Q: What surface does this nanobody cover on its target, a Sel1 repeat protein from Pseudomonadota?

Target: MEAGRFEEAMEVFRPLARSGNADAEELIGVLYALGLGVERDPERAFDWYLRSSMKGHPGAQSGLGWYYETGLGLPAPDPVRAYLWYALSAIGGDEDALDSLEHITPRLSAEERARAEVLVDDYRVWMYPFR

Starting nanobody: EVQLVESGGGVVQPGGSLRLSCAASGFPVSLYILYWYRQAAGIERELIAAIIGPSRTFYVDSVKGRFTISRDNSENTMYLQMNSLRAEDTGLYYCATDDDTNSKVRDLYWGQGTLVTVSS

The predicted pose of the binder on its target:
Amino acid sequence: MEAGRFEEAMEVFRPLARSGNADAEELIGVLYALGLGVERDPERAFDWYLRSSMKGHPGAQSGLGWYYETGLGLPAPDPVRAYLWYALSAIGGDEDALDSLEHITPRLSAEERARAEVLVDDYRVWMYPFR
Amino acid sequence: EVQLVESGGGVVQPGGSLRLSCAASGFPVSLYILYWYRQAAGIERELIAAIIGPSRTFYVDSVKGRFTISRDNSENTMYLQMNSLRAEDTGLYYCATDDDTNSKVRDLYWGQGTLVTVSS
């Protein structure tokens, strides 16, 4: 009895996402990830999470980190970028991202950790200029 | 081998609370999408809640605000906290996860279910 509600939700949120609303972009990513109101599509879910994450949405950034950690919607996992997006999410105030960051850190080599920290520094300067 | 075992079902009065557990083995719960489904007598199983990624949760309208899905990665266990239970919440509750999370087809592994009865 909920299937029509998800299709209606997609119709409401698509125009908002097209106009750049980061909350709507993250929600559409969730709908594609779960296959609710649309055919499930991990690659499209990843793309919507990325759009929202680039706008500084901490919940989307945590989700994007998880996509890089698992490799969902991607050819392979990328722990360096998982670290990056979990770190940005935590800077943006998502407390759950701290646990994810702790979990992913042992999976990085020293070289990978150094690369990840450079990326975090580069992204945070423009994404979170007062932090 | 992938295995999901639900527990915590029982008989409760309207307005009461129950906490369901879903103990998983054969895969780490932190790397998969996890679902709770509900089946009332004579009706198809319906999705009621999901957890995706580190903390993103999803709920259908009929349970939103009353049920809370959560996960303990160190115990490899998912939970469903059910508050303000109603007679229409009576049913068999299943936890589930994807066979292949990168597939466009949602083909699920299921637990065997735990029965929740809400009656006066």
């Amino acid at each position: 009895m909920e299937a029509g509600r998800f299709e209606e939700a997609m119709e409401v949120f698509r125009p908002l996402a097209r106009s750049g609303n980061a909350d709507a972009e993250e929600l559409i990513g969730v709908l594609y990830a779960l296959g609710l109101g649309v055919e499930r599509d991990p690659e499209r879910a990843f793309d919507w999470y990325l759009r929202s994450s680039m706008k500084g949405h901490p919940g989307a950034q945590s989700g994007l980190g998880w996509y890089y950690e698992t490799g969902l919607g991607l050819p392979a996992p990328d722990p360096v970028r998982a670290y990056l997006w979990y770190a940005l999410s935590a800077i943006g105030g998502d407390e759950d991202a701290l646990d994810s960051l702790e979990h992913i850190t042992p999976r990085l080599s020293a070289e990978e950790r150094a690369r990840a920290e450079v990326l975090v520094d580069d992204y945070r300067v423009w994404m979170y200029p007062f932090r | 081998e992938v295995q999901l075992v639900e527990s915590g079902g029982g008989v409760v009065q309207p307005g009461g609370s129950l906490r369901l557990s879903c103990a998983a083995s054969g895969f780490p719960v932190s790397l998969y999408i996890l679902y709770w489904y509900r089946q009332a007598a004579g009706i198809e199983r319906e999705l009621i809640a999901a957890i995706i990624g580190p903390s993103r949760t999803f709920y259908v309208d009929s349970v939103k605000g009353r049920f809370t899905i959560s996960r303990d990665n160190s115990e490899n266990t998912m939970y469903l906290q059910m508050n303000s239970l109603r007679a229409e919440d009576t049913g068999l509750y299943y936890c589930a996860t994807d066979d292949d999370t990168n597939s466009k087809v949602r083909d699920l592994y299921w637990g065997q279910g735990t029965l929740v009865t809400v009656s006066s």

A: It covers helices bearing target Glu26, Val30, Leu34 and Trp66, and loops bearing Arg40 and Leu72. Numbering is sequential along each chain, not by an antibody scheme. All structures and binding effects here are computed, not measured.

Q: What do the nanobody replacements F58R and K104I do?

A: Phe58 in CDR2 rests on target Phe6, Leu34 and Leu36; Lys104 in CDR3 touches target Arg40 and pairs with Asp41. Predicted affinity is far lower than for the start, our baseline. No reliable pose emerges; a charge in that hydrophobic patch or the lost salt bridge could be responsible.

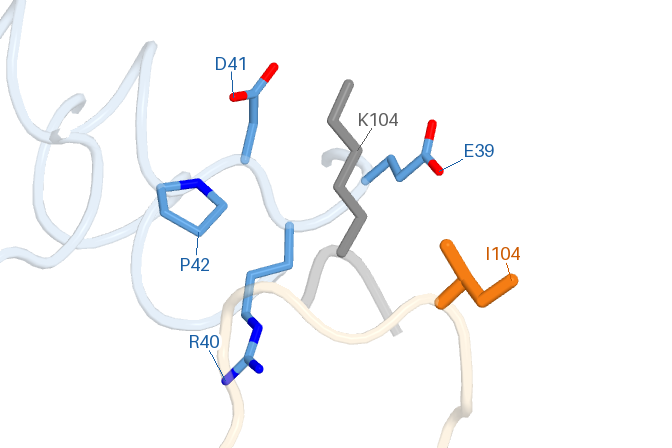
K104I laid onto the earlier pose near target Arg40 and Asp41, with the old side chain gray, the new orange and the target blue. In every panel, a dashed line is a polar contact in that particular model; the text goes by what most predictions agree on, which may be fewer bonds.

Q: And N102Q?

A: Asn102 in CDR3 contacts target Leu72 and hydrogen-bonds to the Gly73 backbone. Computed binding is essentially level, so the baseline stays. Glutamine keeps both contacts and reaches the target Gly71 backbone, without evident benefit.

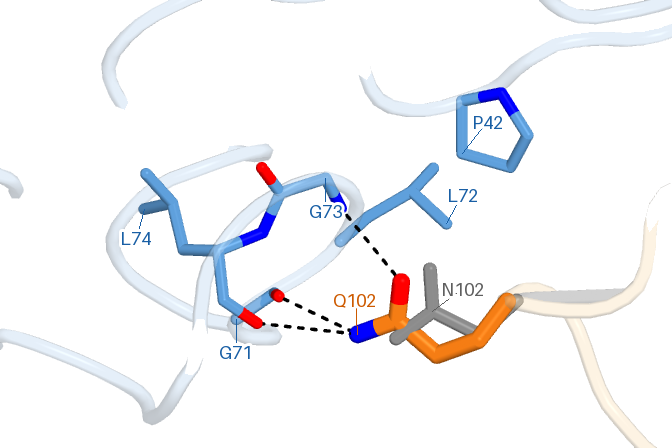
N102Q beside target Gly71, Leu72 and Gly73.

Q: What about R56Y with S103K?

A: Arg56 in CDR2 pairs with target Glu26 and touches Val30; the backbone of CDR3's Ser103 bonds to target Arg40. The modelled interface deteriorates sharply. Lysine keeps that bond, while tyrosine packs similarly but cannot form the salt bridge, a plausible cost. Binder Tyr35 also loses its bond to target Arg40.

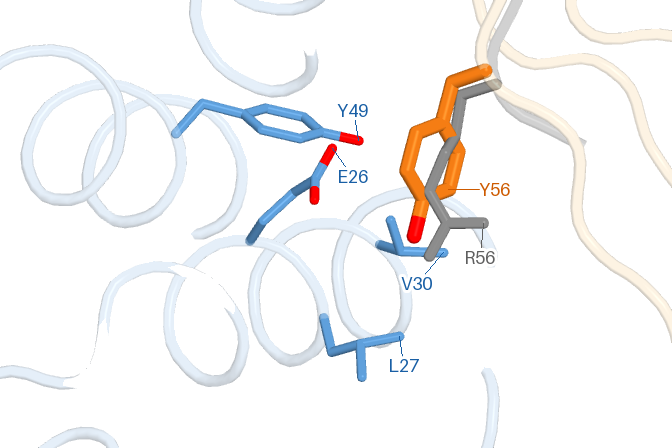
R56Y beside target Glu26 and Val30.

Q: How does P54H fare?

A: Pro54 in CDR2 sits against target Ser62 and Trp66. This mutant is inferior by the score. Histidine meets target Tyr86, Ser100 and His103 instead, apparently a poor trade for proline's compact fit.

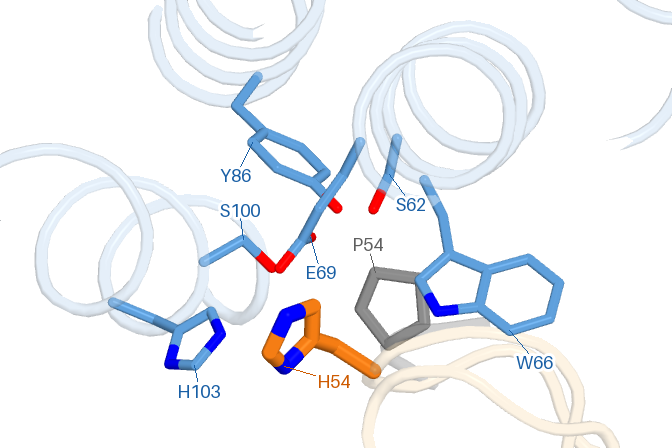
P54H among target Ser62, Trp66, Tyr86 and His103.

Q: And S30F, in CDR1?

A: Ser30 bonds to target Trp66 through its backbone. Predicted affinity hardly moves, and the replacement is not kept. Phenylalanine preserves the bond, presumably because it needs no particular side chain.

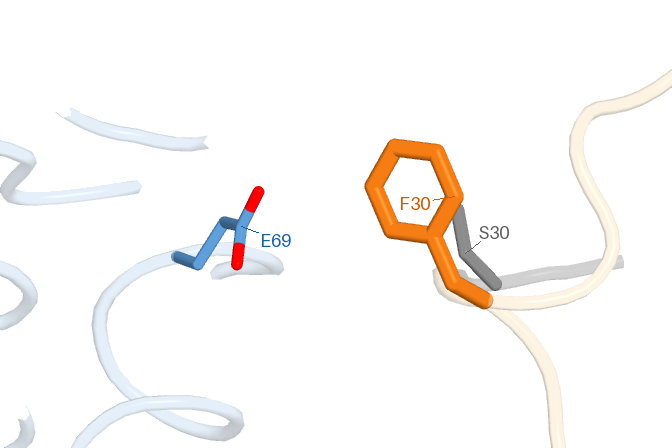
S30F near target Glu69.

Q: What comes of Y32N with F58I?

A: Tyr32 in CDR1 only grazes target Trp66, while Phe58 covers the hydrophobic patch. Computed binding goes up, making this the baseline. Asn32 remains peripheral; Ile58 keeps target Phe6 and Leu34 and exchanges Leu36 for Val30. Its branched shape may fit better, though neither replacement is tested alone.

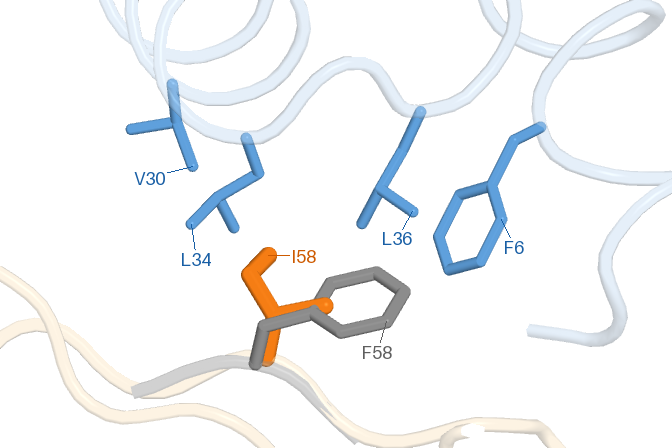
F58I among target Phe6, Val30, Leu34 and Leu36.

Q: What does Y59L do?

A: Tyr59 in CDR2 shares a backbone-to-backbone hydrogen bond with target Met1. The mutant is about equal by the score, leaving the baseline unchanged. Leucine makes no lasting contact, suggesting that bond matters little.

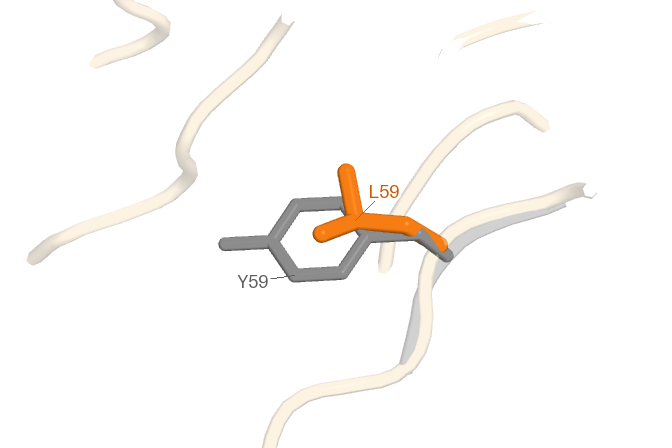
Y59L, with no target residue close enough to draw.

Q: And I33N?

A: Ile33 in CDR1 leans on target Leu34. Predicted affinity is much lower. The mutant has no dependable pose, probably because a polar amide substitutes poorly for hydrophobic packing.

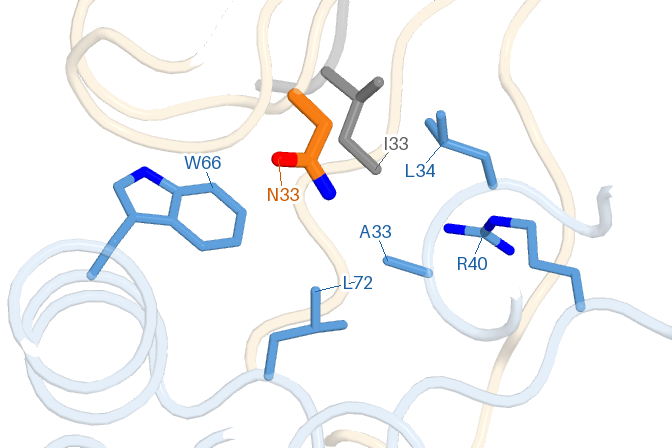
I33N near target Leu34 and Trp66.

Q: How about G53R with D98R?

A: Gly53 in CDR2 skims target Trp66, and Asp98 in CDR3 forms a salt bridge with target Arg40. Computed binding goes down steeply. The pose is uncertain, but Arg98 could repel target Arg40, and Arg53 could crowd target Trp66.

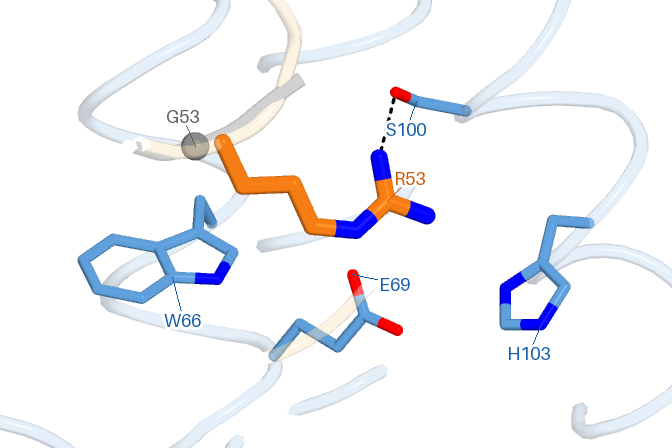
G53R near target Trp66 and Glu69.

Q: And D100E with R106Y, both in CDR3?

A: Asp100's backbone bonds to target Arg40; Arg106 touches that residue and bonds to the target Leu34 and Gly35 backbones. The mutant is far inferior by the score. Neither new residue holds a contact, and neighbours lose theirs to target Leu72 and Gly73, suggesting that the loop shifts.

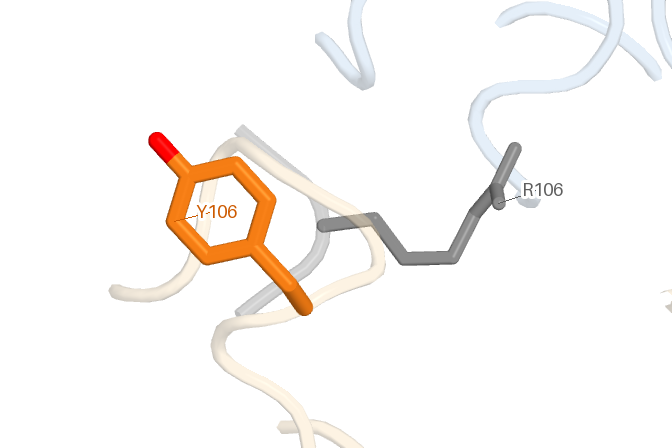
R106Y, with the old binder laid onto the new pose and no target residue close enough to draw.

Q: What happens with N32L?

A: Asn32 just brushes target Trp66. The modelled interface improves, and Leu32 joins the baseline. Leucine is equally marginal to the interface. Elsewhere, binder Asn102 gains a bond to target Gly71 while other contacts disappear, so the contacts do not explain the gain.

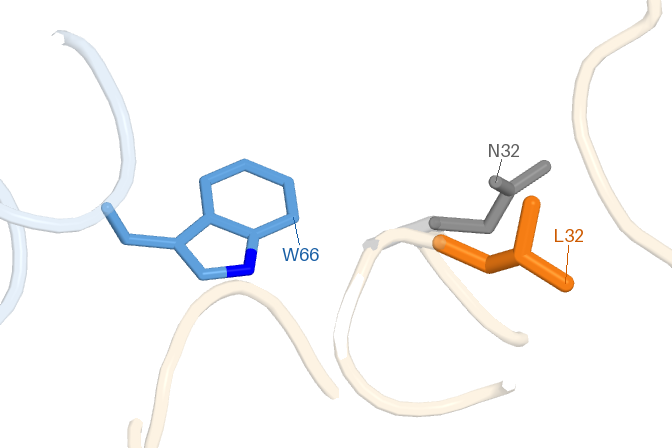
N32L near target Trp66.

Q: And L31W with R56T?

A: Leu31 in CDR1 lies against target Glu69 and Thr70; Arg56 still pairs with target Glu26. Predicted affinity is lower. Tryptophan adds a hydrogen bond to target Glu69, but threonine touches only target Val30. The missing charge pair may outweigh the addition.

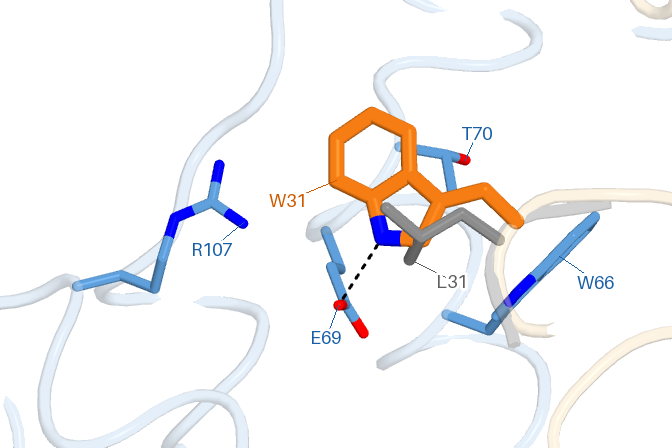
L31W beside target Glu69 and Thr70.

Q: What about G53A?

A: Gly53 scarcely reaches target Trp66. With alanine, computed binding goes down. The new residue does pack against that ring, so the cost may lie in crowding or in a backbone shape that favors glycine. Binder Pro54 also loses contact with target Ser62.

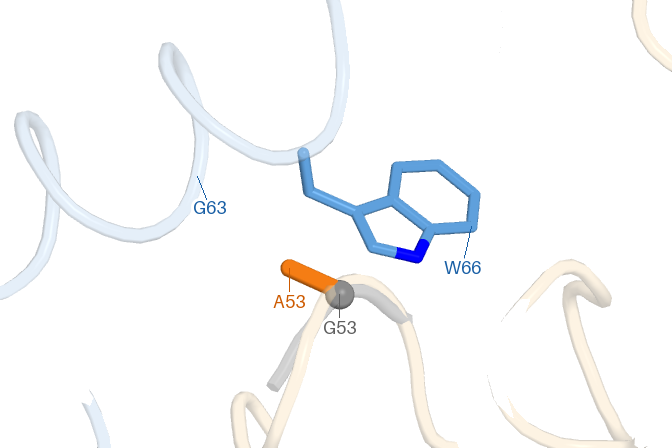
G53A beside target Gly63 and Trp66.

Q: How do T101M and R106I fare?

A: In CDR3, Thr101 lightly touches target Arg40, Pro42 and Leu72, and Arg106 bonds to the target Leu34 backbone. This mutant is superior by the score and becomes the baseline. Met101 spreads over target Trp66, Thr70 and Leu72, Ile106 rests on target Arg40, and Lys104 regains its salt bridge to target Asp41. Added nonpolar packing probably helps, but the credit cannot be divided.

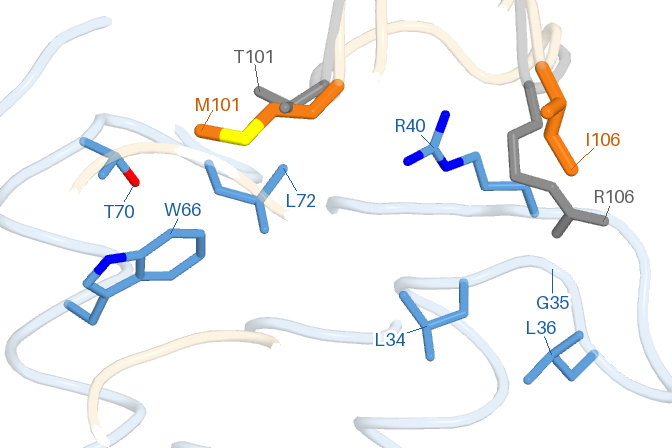
T101M and R106I with target Arg40, Trp66, Thr70 and Leu72.

Q: And L31Y with D98S?

A: Leu31 contacts target Glu69 and Thr70, while Asp98 pairs with target Arg40. The modelled interface deteriorates greatly. Tyrosine adds hydrogen bonds to target Glu69 and Arg107, but serine finds no stable partner, making the lost salt bridge the likelier cause.

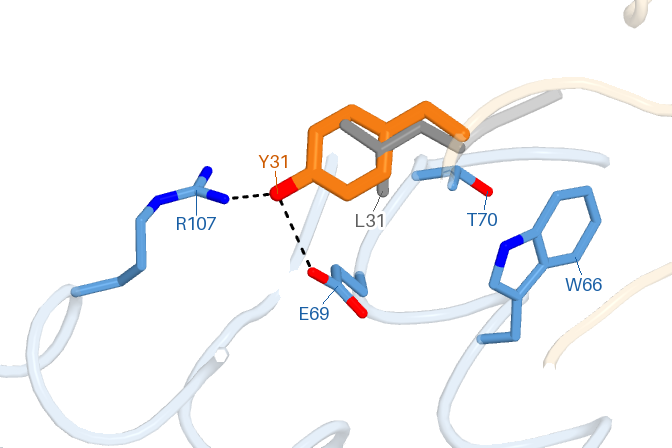
L31Y beside target Glu69, Thr70 and Arg107.

Q: What about R56L with S103E?

A: Arg56 engages target Glu26 and Val30; Ser103 now only skirts target Arg40 and Pro42. Predicted affinity is far lower. Glu103's backbone bonds to target Arg40, and Leu56 meets target Glu26, Tyr49, Gly59 and Gly63. Leaving that glutamate without its partner charge may hurt, as may binder Ser55 losing its bond to target Asp96.

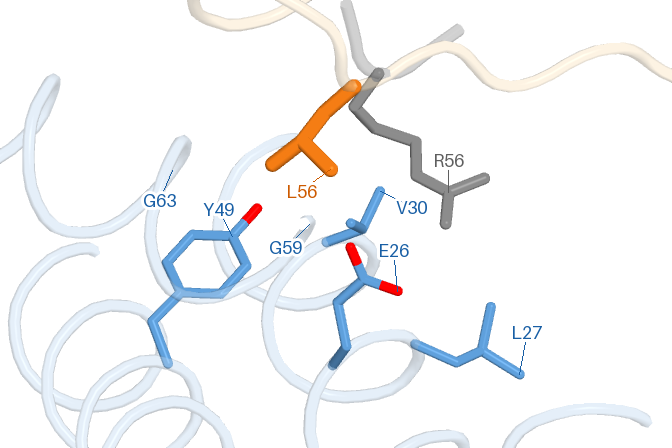
R56L among target Glu26, Tyr49, Gly59 and Gly63.

Q: Which design is best overall?

A: The one carrying Y32L, F58I, T101M and R106I relative to the start. Its predicted affinity is far higher, and its interface is modelled with confidence.

Final nanobody: EVQLVESGGGVVQPGGSLRLSCAASGFPVSLLILYWYRQAAGIERELIAAIIGPSRTIYVDSVKGRFTISRDNSENTMYLQMNSLRAEDTGLYYCATDDDMNSKVIDLYWGQGTLVTVSS

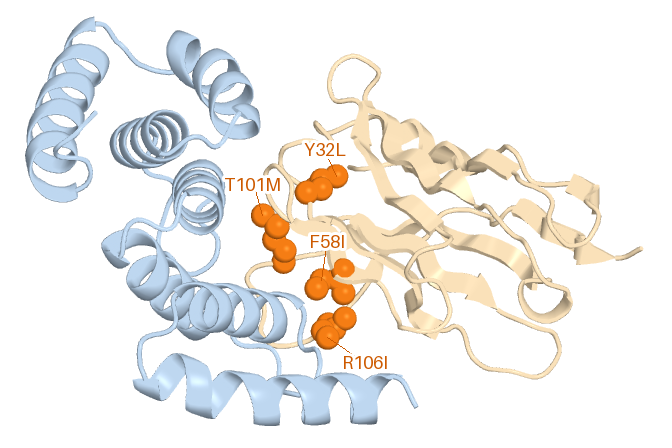
The final complex, target pale blue and binder pale orange, with side chains that differ from the start as orange spheres.

Q: So what does this target want from a binder?

A: The predictions favor nonpolar side chains on its hydrophobic patches: binder Ile33 on target Leu34 and Trp66, Ile58 on target Phe6 and Val30, and Met101 across target Trp66, Thr70 and Leu72. They also favor leucine over asparagine at binder position 32, for unclear reasons, and accommodate Ile106 against target Arg40.

Around that packing, they favor complementary charges: binder Arg56 for target Glu26, and binder Asp98 for target Arg40. Every mutant lacking either is inferior by the score, although each also carries another replacement.

They disfavor a polar residue such as asparagine at binder position 33, and larger residues in place of Gly53 or Pro54 beside target Trp66. Extra hydrogen bonds alone do not reliably raise computed binding, so avoid trading those salt bridges for them.